Nanobody design against an Actinomycetota ubiquitin-like domain-containing protein

An arginine on a beta strand marks this site on a ubiquitin-like domain-containing protein from Actinomycetota, offering a binder both a positive charge and a long side chain to lean on. Every structure and change in binding described here comes from computation, and none has been measured.

The target sequence, possibly a single domain of the protein: MSLQAHEEHHVEVVVTFAAAARPYEHEYPKATTVGQVLSDALAAFGIAADGTTRYYLLHDGSEVDAGTFLDDLRGGHGHGHQVKLALRTETISGSR

The starting nanobody: QVQLQESGGGLVQAGGSLRLSCAASGNTSRIAISGWYRQAPGKEREFVASITYGGVTNYADSVKGRFTISRDNAKNTVYLQMNSLKPEDTAVYYCAVIEYRGSEIRLKPDYWGQGTQVTVSS

Structure prediction before any mutation:
Amino acid sequence: MSLQAHEEHHVEVVVTFAAAARPYEHEYPKATTVGQVLSDALAAFGIAADGTTRYYLLHDGSEVDAGTFLDDLRGGHGHGHQVKLALRTETISGSR
Amino acid sequence: QVQLQESGGGLVQAGGSLRLSCAASGNTSRIAISGWYRQAPGKEREFVASITYGGVTNYADSVKGRFTISRDNAKNTVYLQMNSLKPEDTAVYYCAVIEYRGSEIRLKPDYWGQGTQVTVSS
Repeated sequence: MSLQAHEEHHVEVVVTFAAAARPYEHEYPKATTVGQVLSDALAAFGIAADGTTRYYLLHDGSEVDAGTFLDDLRGGHGHGHQVKLALRTETISGSR
Repeated sequence: QVQLQESGGGLVQAGGSLRLSCAASGNTSRIAISGWYRQAPGKEREFVASITYGGVTNYADSVKGRFTISRDNAKNTVYLQMNSLKPEDTAVYYCAVIEYRGSEIRLKPDYWGQGTQVTVSS
């Protein structure tokens, strides 16, 4: 497989998280969903389940549906095969 | 809807091994994380192990180095290999999955199996 063909079939993903010292970085097939990336990033950051926190990803400042393919996010600003995502948290305040 | 069926539980002597299986059926396309939990008599249900779609694993400290979670995506099946079993591993073991929905994951199981008993005799 040529380098050019590999780049067209794969997307390099960078997930930042304010509480993490380093971003999560991984190369995915282009048909990978944002939800799959989200679950991997949560595990990589060592985030433990508590049931009260909503985790989601932003792309260019907007929440991205978990079913979105990475292929649909790349290439907007000359980034070719790279997608940058930001992990956000929101505590669900259902008590009191 | 996702349905989960555990198998592989039973009685084993301390130091022995068991392999649990969890088969998922129904609409499995949104499964983000699969995992195992356990509940001993008189205790709260506790996390044992989890695996993401990408194969990233996490374990409770009490089982690290003895238990291994794995999955076969073609069969929609998750496994828990339990080695060097101890009497304190005695519990009902539950398979669980977390789905992603909309833009988010809440790290809280959405579906549970009915459980399989593991008994480790001394």

Residues are numbered sequentially along each chain, without an antibody scheme. The arginine is target R54. At the start, the binder's CDR3 runs along that strand and reaches L38 and L42 on the target's helix, while CDR2 meets the helix around D40. All changes are to the binder.

The first design carries E104W and R106Y, and performs about as well as the start in silico. Binder E104 forms a salt bridge with target R54; the tryptophan gives this up but lies against R54 and Y56. Tyrosine at 106 keeps the contacts with target R54 and I92 and adds T53. Elsewhere, binder Y100 gains a hydrogen bond to target S39, while I105 loses touch with target S39 and L42. Gains and losses may cancel, and neither change is kept.

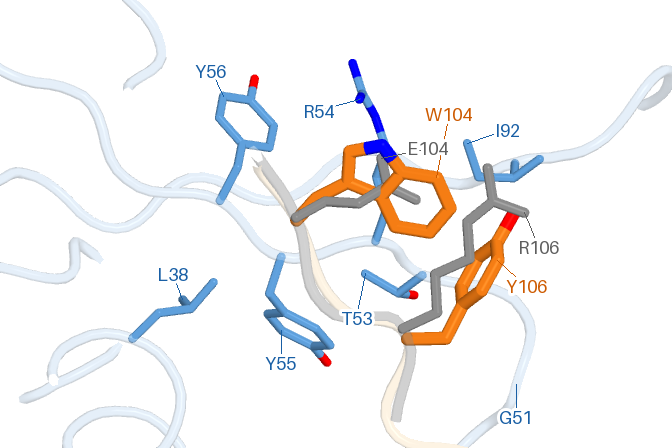
E104W and R106Y near target T53, R54, Y56 and I92, with old side chains in gray, new ones in orange and target residues in blue. In every panel, a dashed line is a polar contact in that particular model; some don't hold up in repeat predictions, and the text doesn't count them.

T52M with L107Y is predicted to bind far worse than the start. Binder T52 hydrogen bonds to target D40, and L107 nestles among target L42, I47, A49 and Y55. The variant cannot be placed reliably, so any reason is an inference: methionine lacks the hydroxyl that meets D40, and tyrosine may be too large for the leucine's hydrophobic patch.

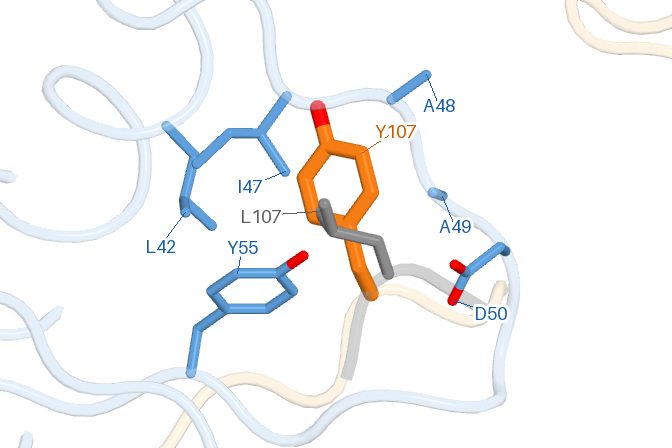
L107Y among target L42, I47, A49 and Y55.

Combining Y53I and R106K gives a design that underperforms the start in silico. The original tyrosine rests on target Q36, and the arginine on target R54 and I92. Lysine preserves the charge with a shorter reach, but the new contacts are uncertain and the cause of the decline is unclear.

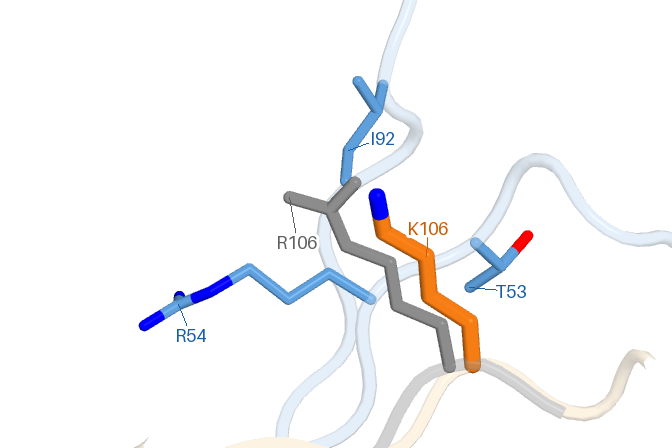
R106K beside target T53, R54 and I92.

G102L and S103N together are predicted to be harmful. In the starting design, the backbone of binder G102 hydrogen bonds to that of target A66, and S103 bonds to target R54 and E63. No dependable arrangement emerges for the variant. Glycine and serine suit tight turns, so larger residues may distort this stretch of CDR3.

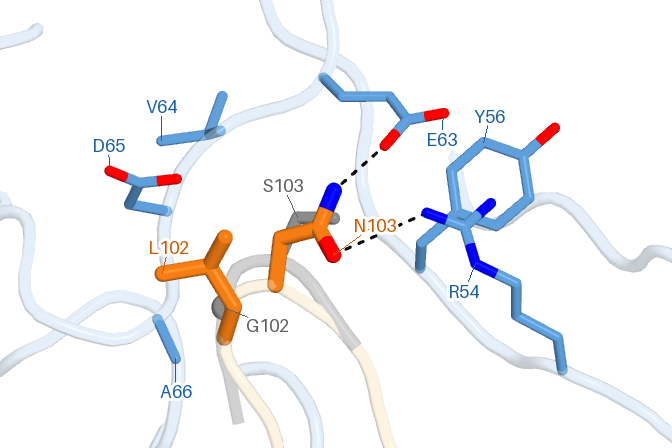
G102L and S103N near target R54, E63, D65 and A66.

With T52H and Y100Q, the design is inferior to the start by the score. It gives up the threonine that bonds to target D40 and the ring that covers target G35 and A66. A glycine leaves a flat surface that a ring can cover better than glutamine, but with the new geometry unresolved, either change could be responsible.

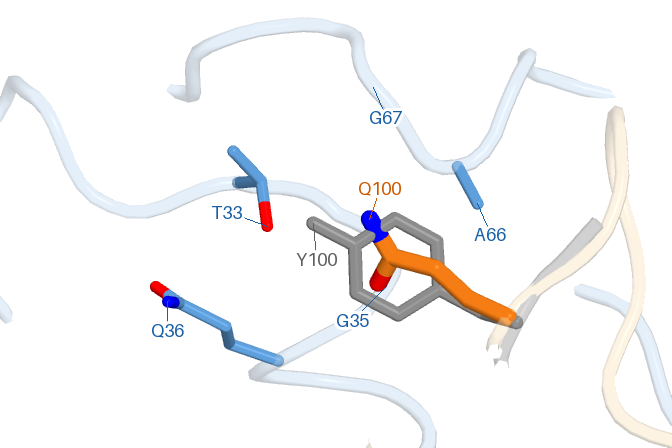
Y100Q next to target G35, Q36 and A66.

The pair N58M and E104N is predicted to be harmless, leaving the design about level with the start. Binder N58 only grazes target A43, whereas methionine settles against A43 and G46. Asparagine at 104 still touches target R54 without the salt bridge, and the backbone of binder G54 loses its hydrogen bond to target D40. The salt bridge again looks dispensable, although the partner change may compensate. The start remains the best design so far.

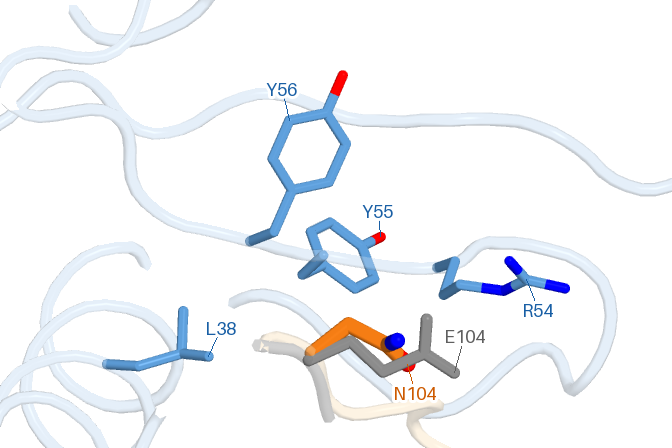
E104N alongside target R54, Y55 and Y56.

S103G plus L107A underperforms the start by a wide margin in silico. Glycine has no hydroxyl to offer target R54 and E63, and alanine has little of leucine's reach toward target L42, I47, A49 and Y55. An underfilled hydrophobic patch is a plausible cost, though there is no trustworthy structure to confirm it.

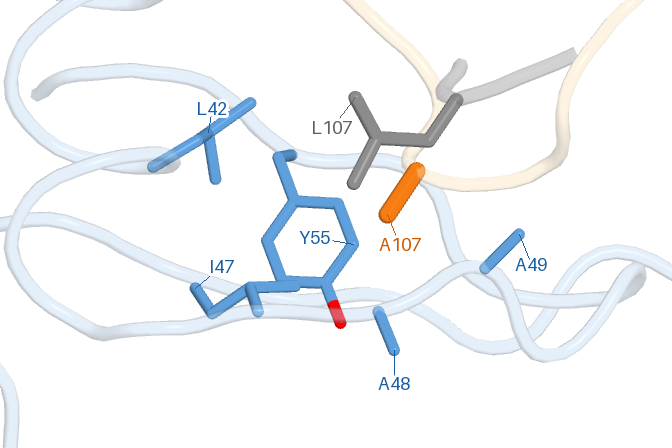
L107A facing target L42, I47, A49 and Y55.

A design with V56N and G102Y is predicted to bind much worse than the start. Binder V56 sits against D40 and A43 on the target helix, and G102 lies backbone to backbone with target A66. Where the replacements sit is uncertain. Asparagine may be too polar for the valine's place, and tyrosine too bulky for the glycine's.

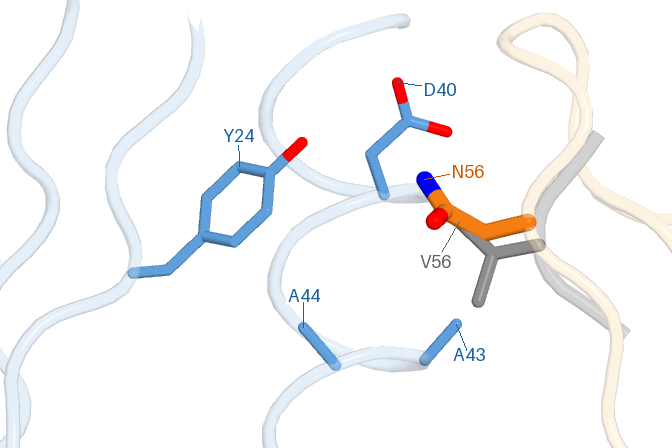
V56N near target Y24, D40, A43 and A44.

I105F paired with R106I is inferior to the start by the score. Binder I105 touches target L38, S39 and L42 while its backbone bonds to target Y55, and R106 lies along target R54 and I92. The pair enlarges one side chain and makes its neighbor short, branched and uncharged. Without a reliable model of the complex, the contacts do not show which matters.

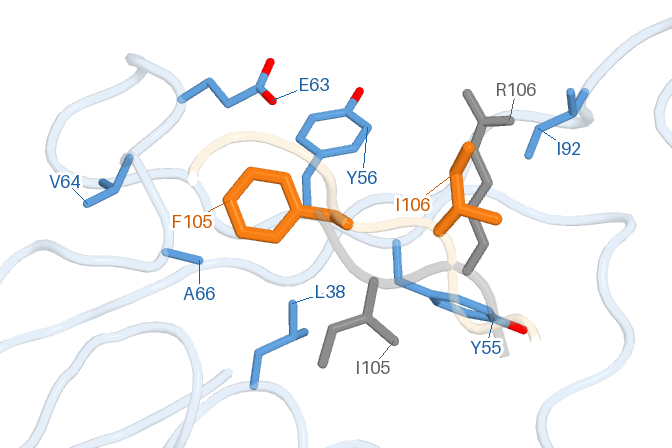
I105F and R106I with target L38, Y55, Y56 and I92.

Y100N and G102F are predicted to be very harmful together. Both original residues meet target A66, the tyrosine by packing and the glycine through its backbone. The variant has no well-defined placement, but removing one ring and adding another at the glycine may disrupt this whole end of the interface.

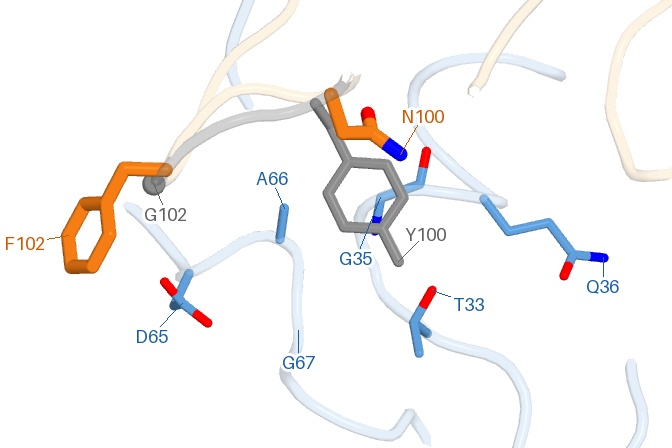
Y100N and G102F around target G35, Q36, D65 and A66.

S103L with R106T is far inferior to the start by the score. Leucine cannot reproduce the serine's side-chain hydrogen bonding near target R54 and E63, and threonine is much shorter than the arginine that reaches target I92. Both are possible causes, since the variant's own contacts cannot be read with confidence.

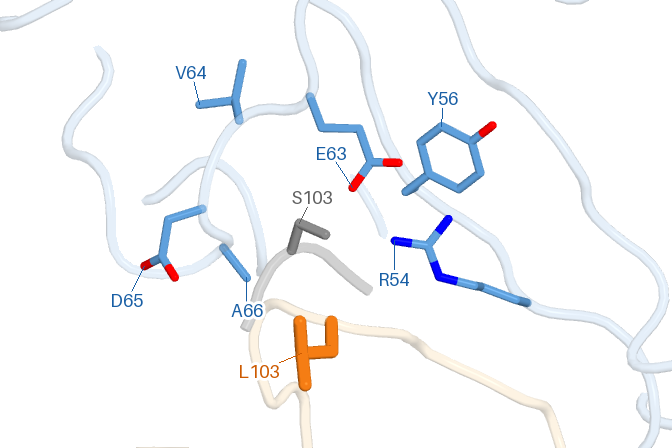
S103L, laid onto the earlier design's pose, near target R54, E63 and D65.

The design bearing T52L and E104Q heavily underperforms the start in silico. It removes the groups that make the hydrogen bond to target D40 and the salt bridge to target R54, and its binding geometry is unsettled. Suspicion falls more on T52L, because other designs tolerate the loss of binder E104, while every larger residue tried at 52 accompanies a decline.

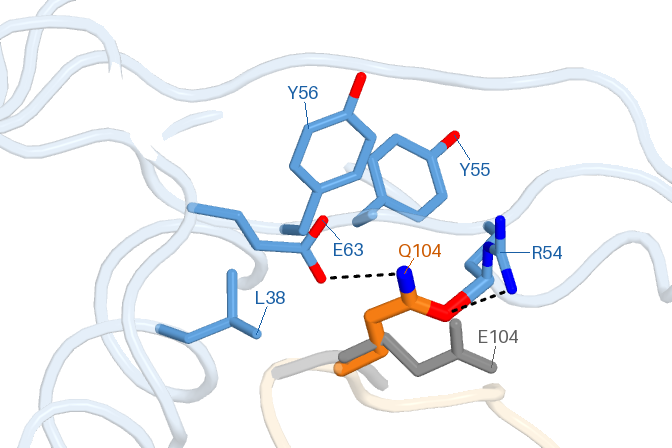
E104Q close to target R54, Y56 and E63.

With I33K and I105E, the nanobody is predicted to bind far worse than the start. Both isoleucines touch target S39, and I105 also covers target L38 and L42. No credible complex is obtained, but burying a carboxylate against two leucines is usually costly, and the lysine in CDR1 may add to the problem.

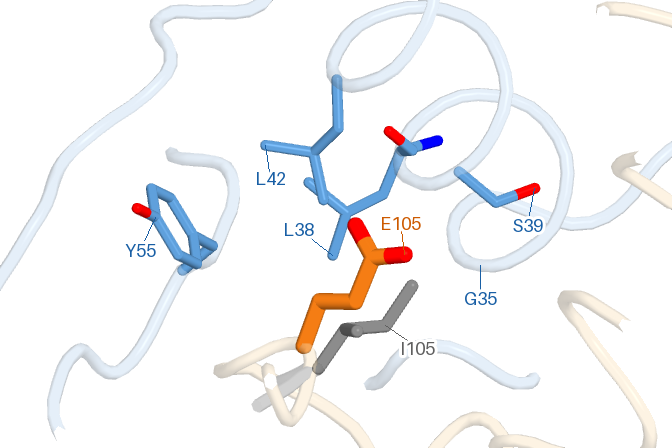
I105E, overlaid on the earlier design's pose, with target L38, S39, L42 and Y55.

Y100T combined with I105N is predicted to be strongly harmful. The ring over target G35 and A66 and the hydrophobic side chain on target L38 and L42 both give way to smaller polar residues. Their positions are uncertain, though lost nonpolar packing is a reasonable inference. The best design so far is still the start.

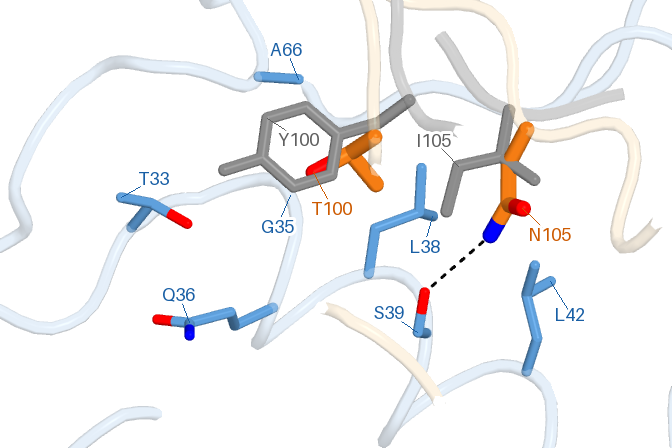
Y100T and I105N near target G35, L38, L42 and A66.

Y53E together with I105F outperforms the start in silico. Phenylalanine keeps the isoleucine's contacts with target L38, S39 and L42 and the backbone bond to target Y55, perhaps filling the space more fully. Glutamate only brushes target Q36, where the tyrosine rests against it. Binder F47, V56 and N58 gain contacts with target A48, A44 and A43 respectively, while binder G54 loses its bond to target D40 and Y100 leaves target A66. Since I105F is also part of the weaker design with R106I, its partner evidently matters, and neither change earns sole credit. Both are carried forward in the new best design so far.

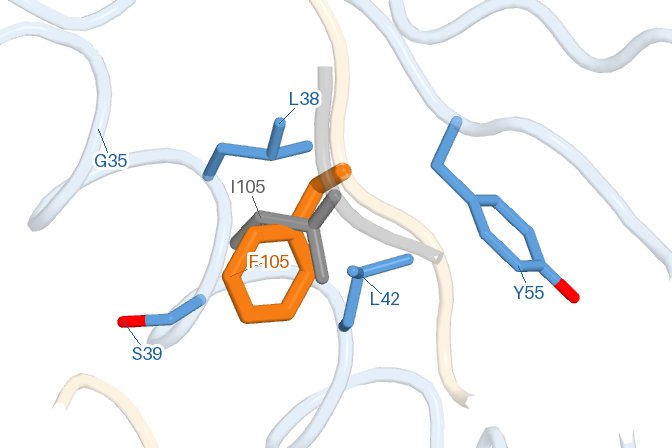
I105F against target L38, S39, L42 and Y55.

Adding G54R and S103L gives a design predicted to bind worse than the best design so far. Binder G54 scarcely reaches target Q36 and D40, whereas the new arginine lies against target Y28 and forms a salt bridge with D40. At 103, serine hydrogen bonds to target E63 and touches E63 and D65; leucine keeps D65 and makes a backbone bond to target R54, but loses E63. A hydrophobic side chain beside these acids may cost more than the salt bridge returns, which would fit the other replacements of S103. Neither change is kept.

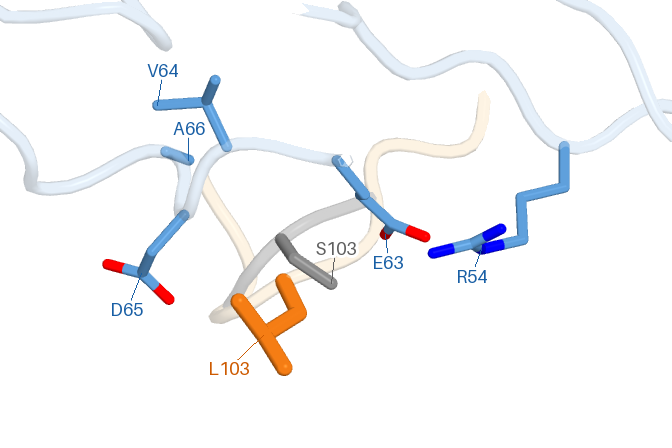
S103L beside target R54, E63 and D65.

G54L and E104R, made on the same background, yield a design far superior by the score to the best design so far. Leucine reaches target Y28 and Q36, where glycine offers almost no contact. Arginine at 104 still lies against target R54, but trades the glutamate's salt bridge for bridges to target E63 and E90, and also packs against target Y56 and E63. Binder E53 gains a hydrogen bond to target Q36, while F105 loses contact with target S39 and L107 loses a backbone bond to target D50. Added packing and pairing with the acids probably outweigh these losses, though the two changes cannot be separated. Both are kept.

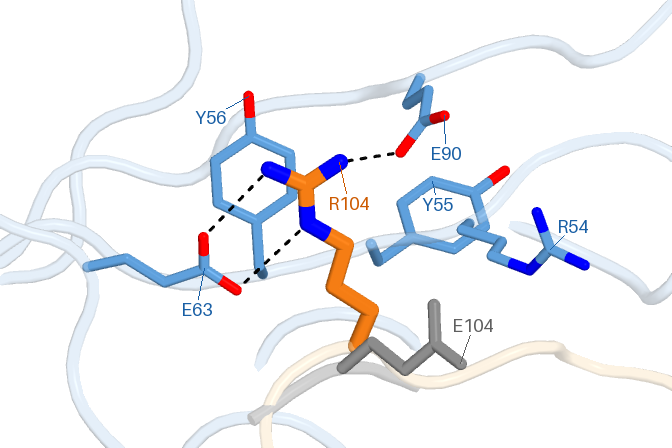
E104R among target R54, Y56, E63 and E90.

The best design overall carries Y53E, G54L, E104R and I105F. It is predicted to bind far better than the start, and its interface is modelled with confidence.

Its sequence: QVQLQESGGGLVQAGGSLRLSCAASGNTSRIAISGWYRQAPGKEREFVASITELGVTNYADSVKGRFTISRDNAKNTVYLQMNSLKPEDTAVYYCAVIEYRGSRFRLKPDYWGQGTQVTVSS

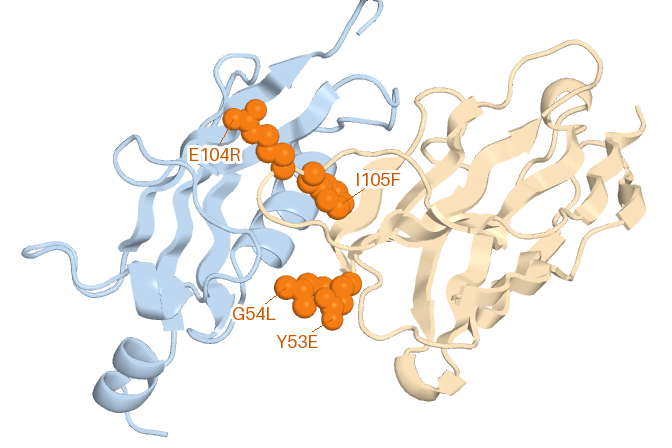
The whole final complex, with the target in pale blue, the binder in pale orange and the side chains of Y53E, G54L, E104R and I105F as orange spheres.

For this target, the predictions favor a CDR3 that bonds to the backbone at target Y55 and A66 and covers the nonpolar surface around target L42. Because all changes come in pairs, the preference at each position is an inference. Binder 105 appears to need a hydrophobic side chain, phenylalanine in the best design, with leucine at 107 and tyrosine at 100 over target G35. Between them, the predictions favor glycine at 102 and serine at 103, bonded to target E63. Position 104 need not complement the charge of target R54, since the best design uses an arginine there to reach target E63 and E90. Arginine stays at 106 despite the like charge of target R54, and tyrosine is the only replacement seen without a decline.

In CDR2, the favored arrangement is threonine at 52 bonded to target D40, valine at 56 against the helix, and glutamate at 53 and leucine at 54 meeting target Q36, with the leucine also on target Y28. The changes to avoid, as far as the predictions go, are polar or charged residues at binder 105, much smaller or larger ones at 107, added bulk at 52 or 102, and loss of the serine at 103 or the ring at 100.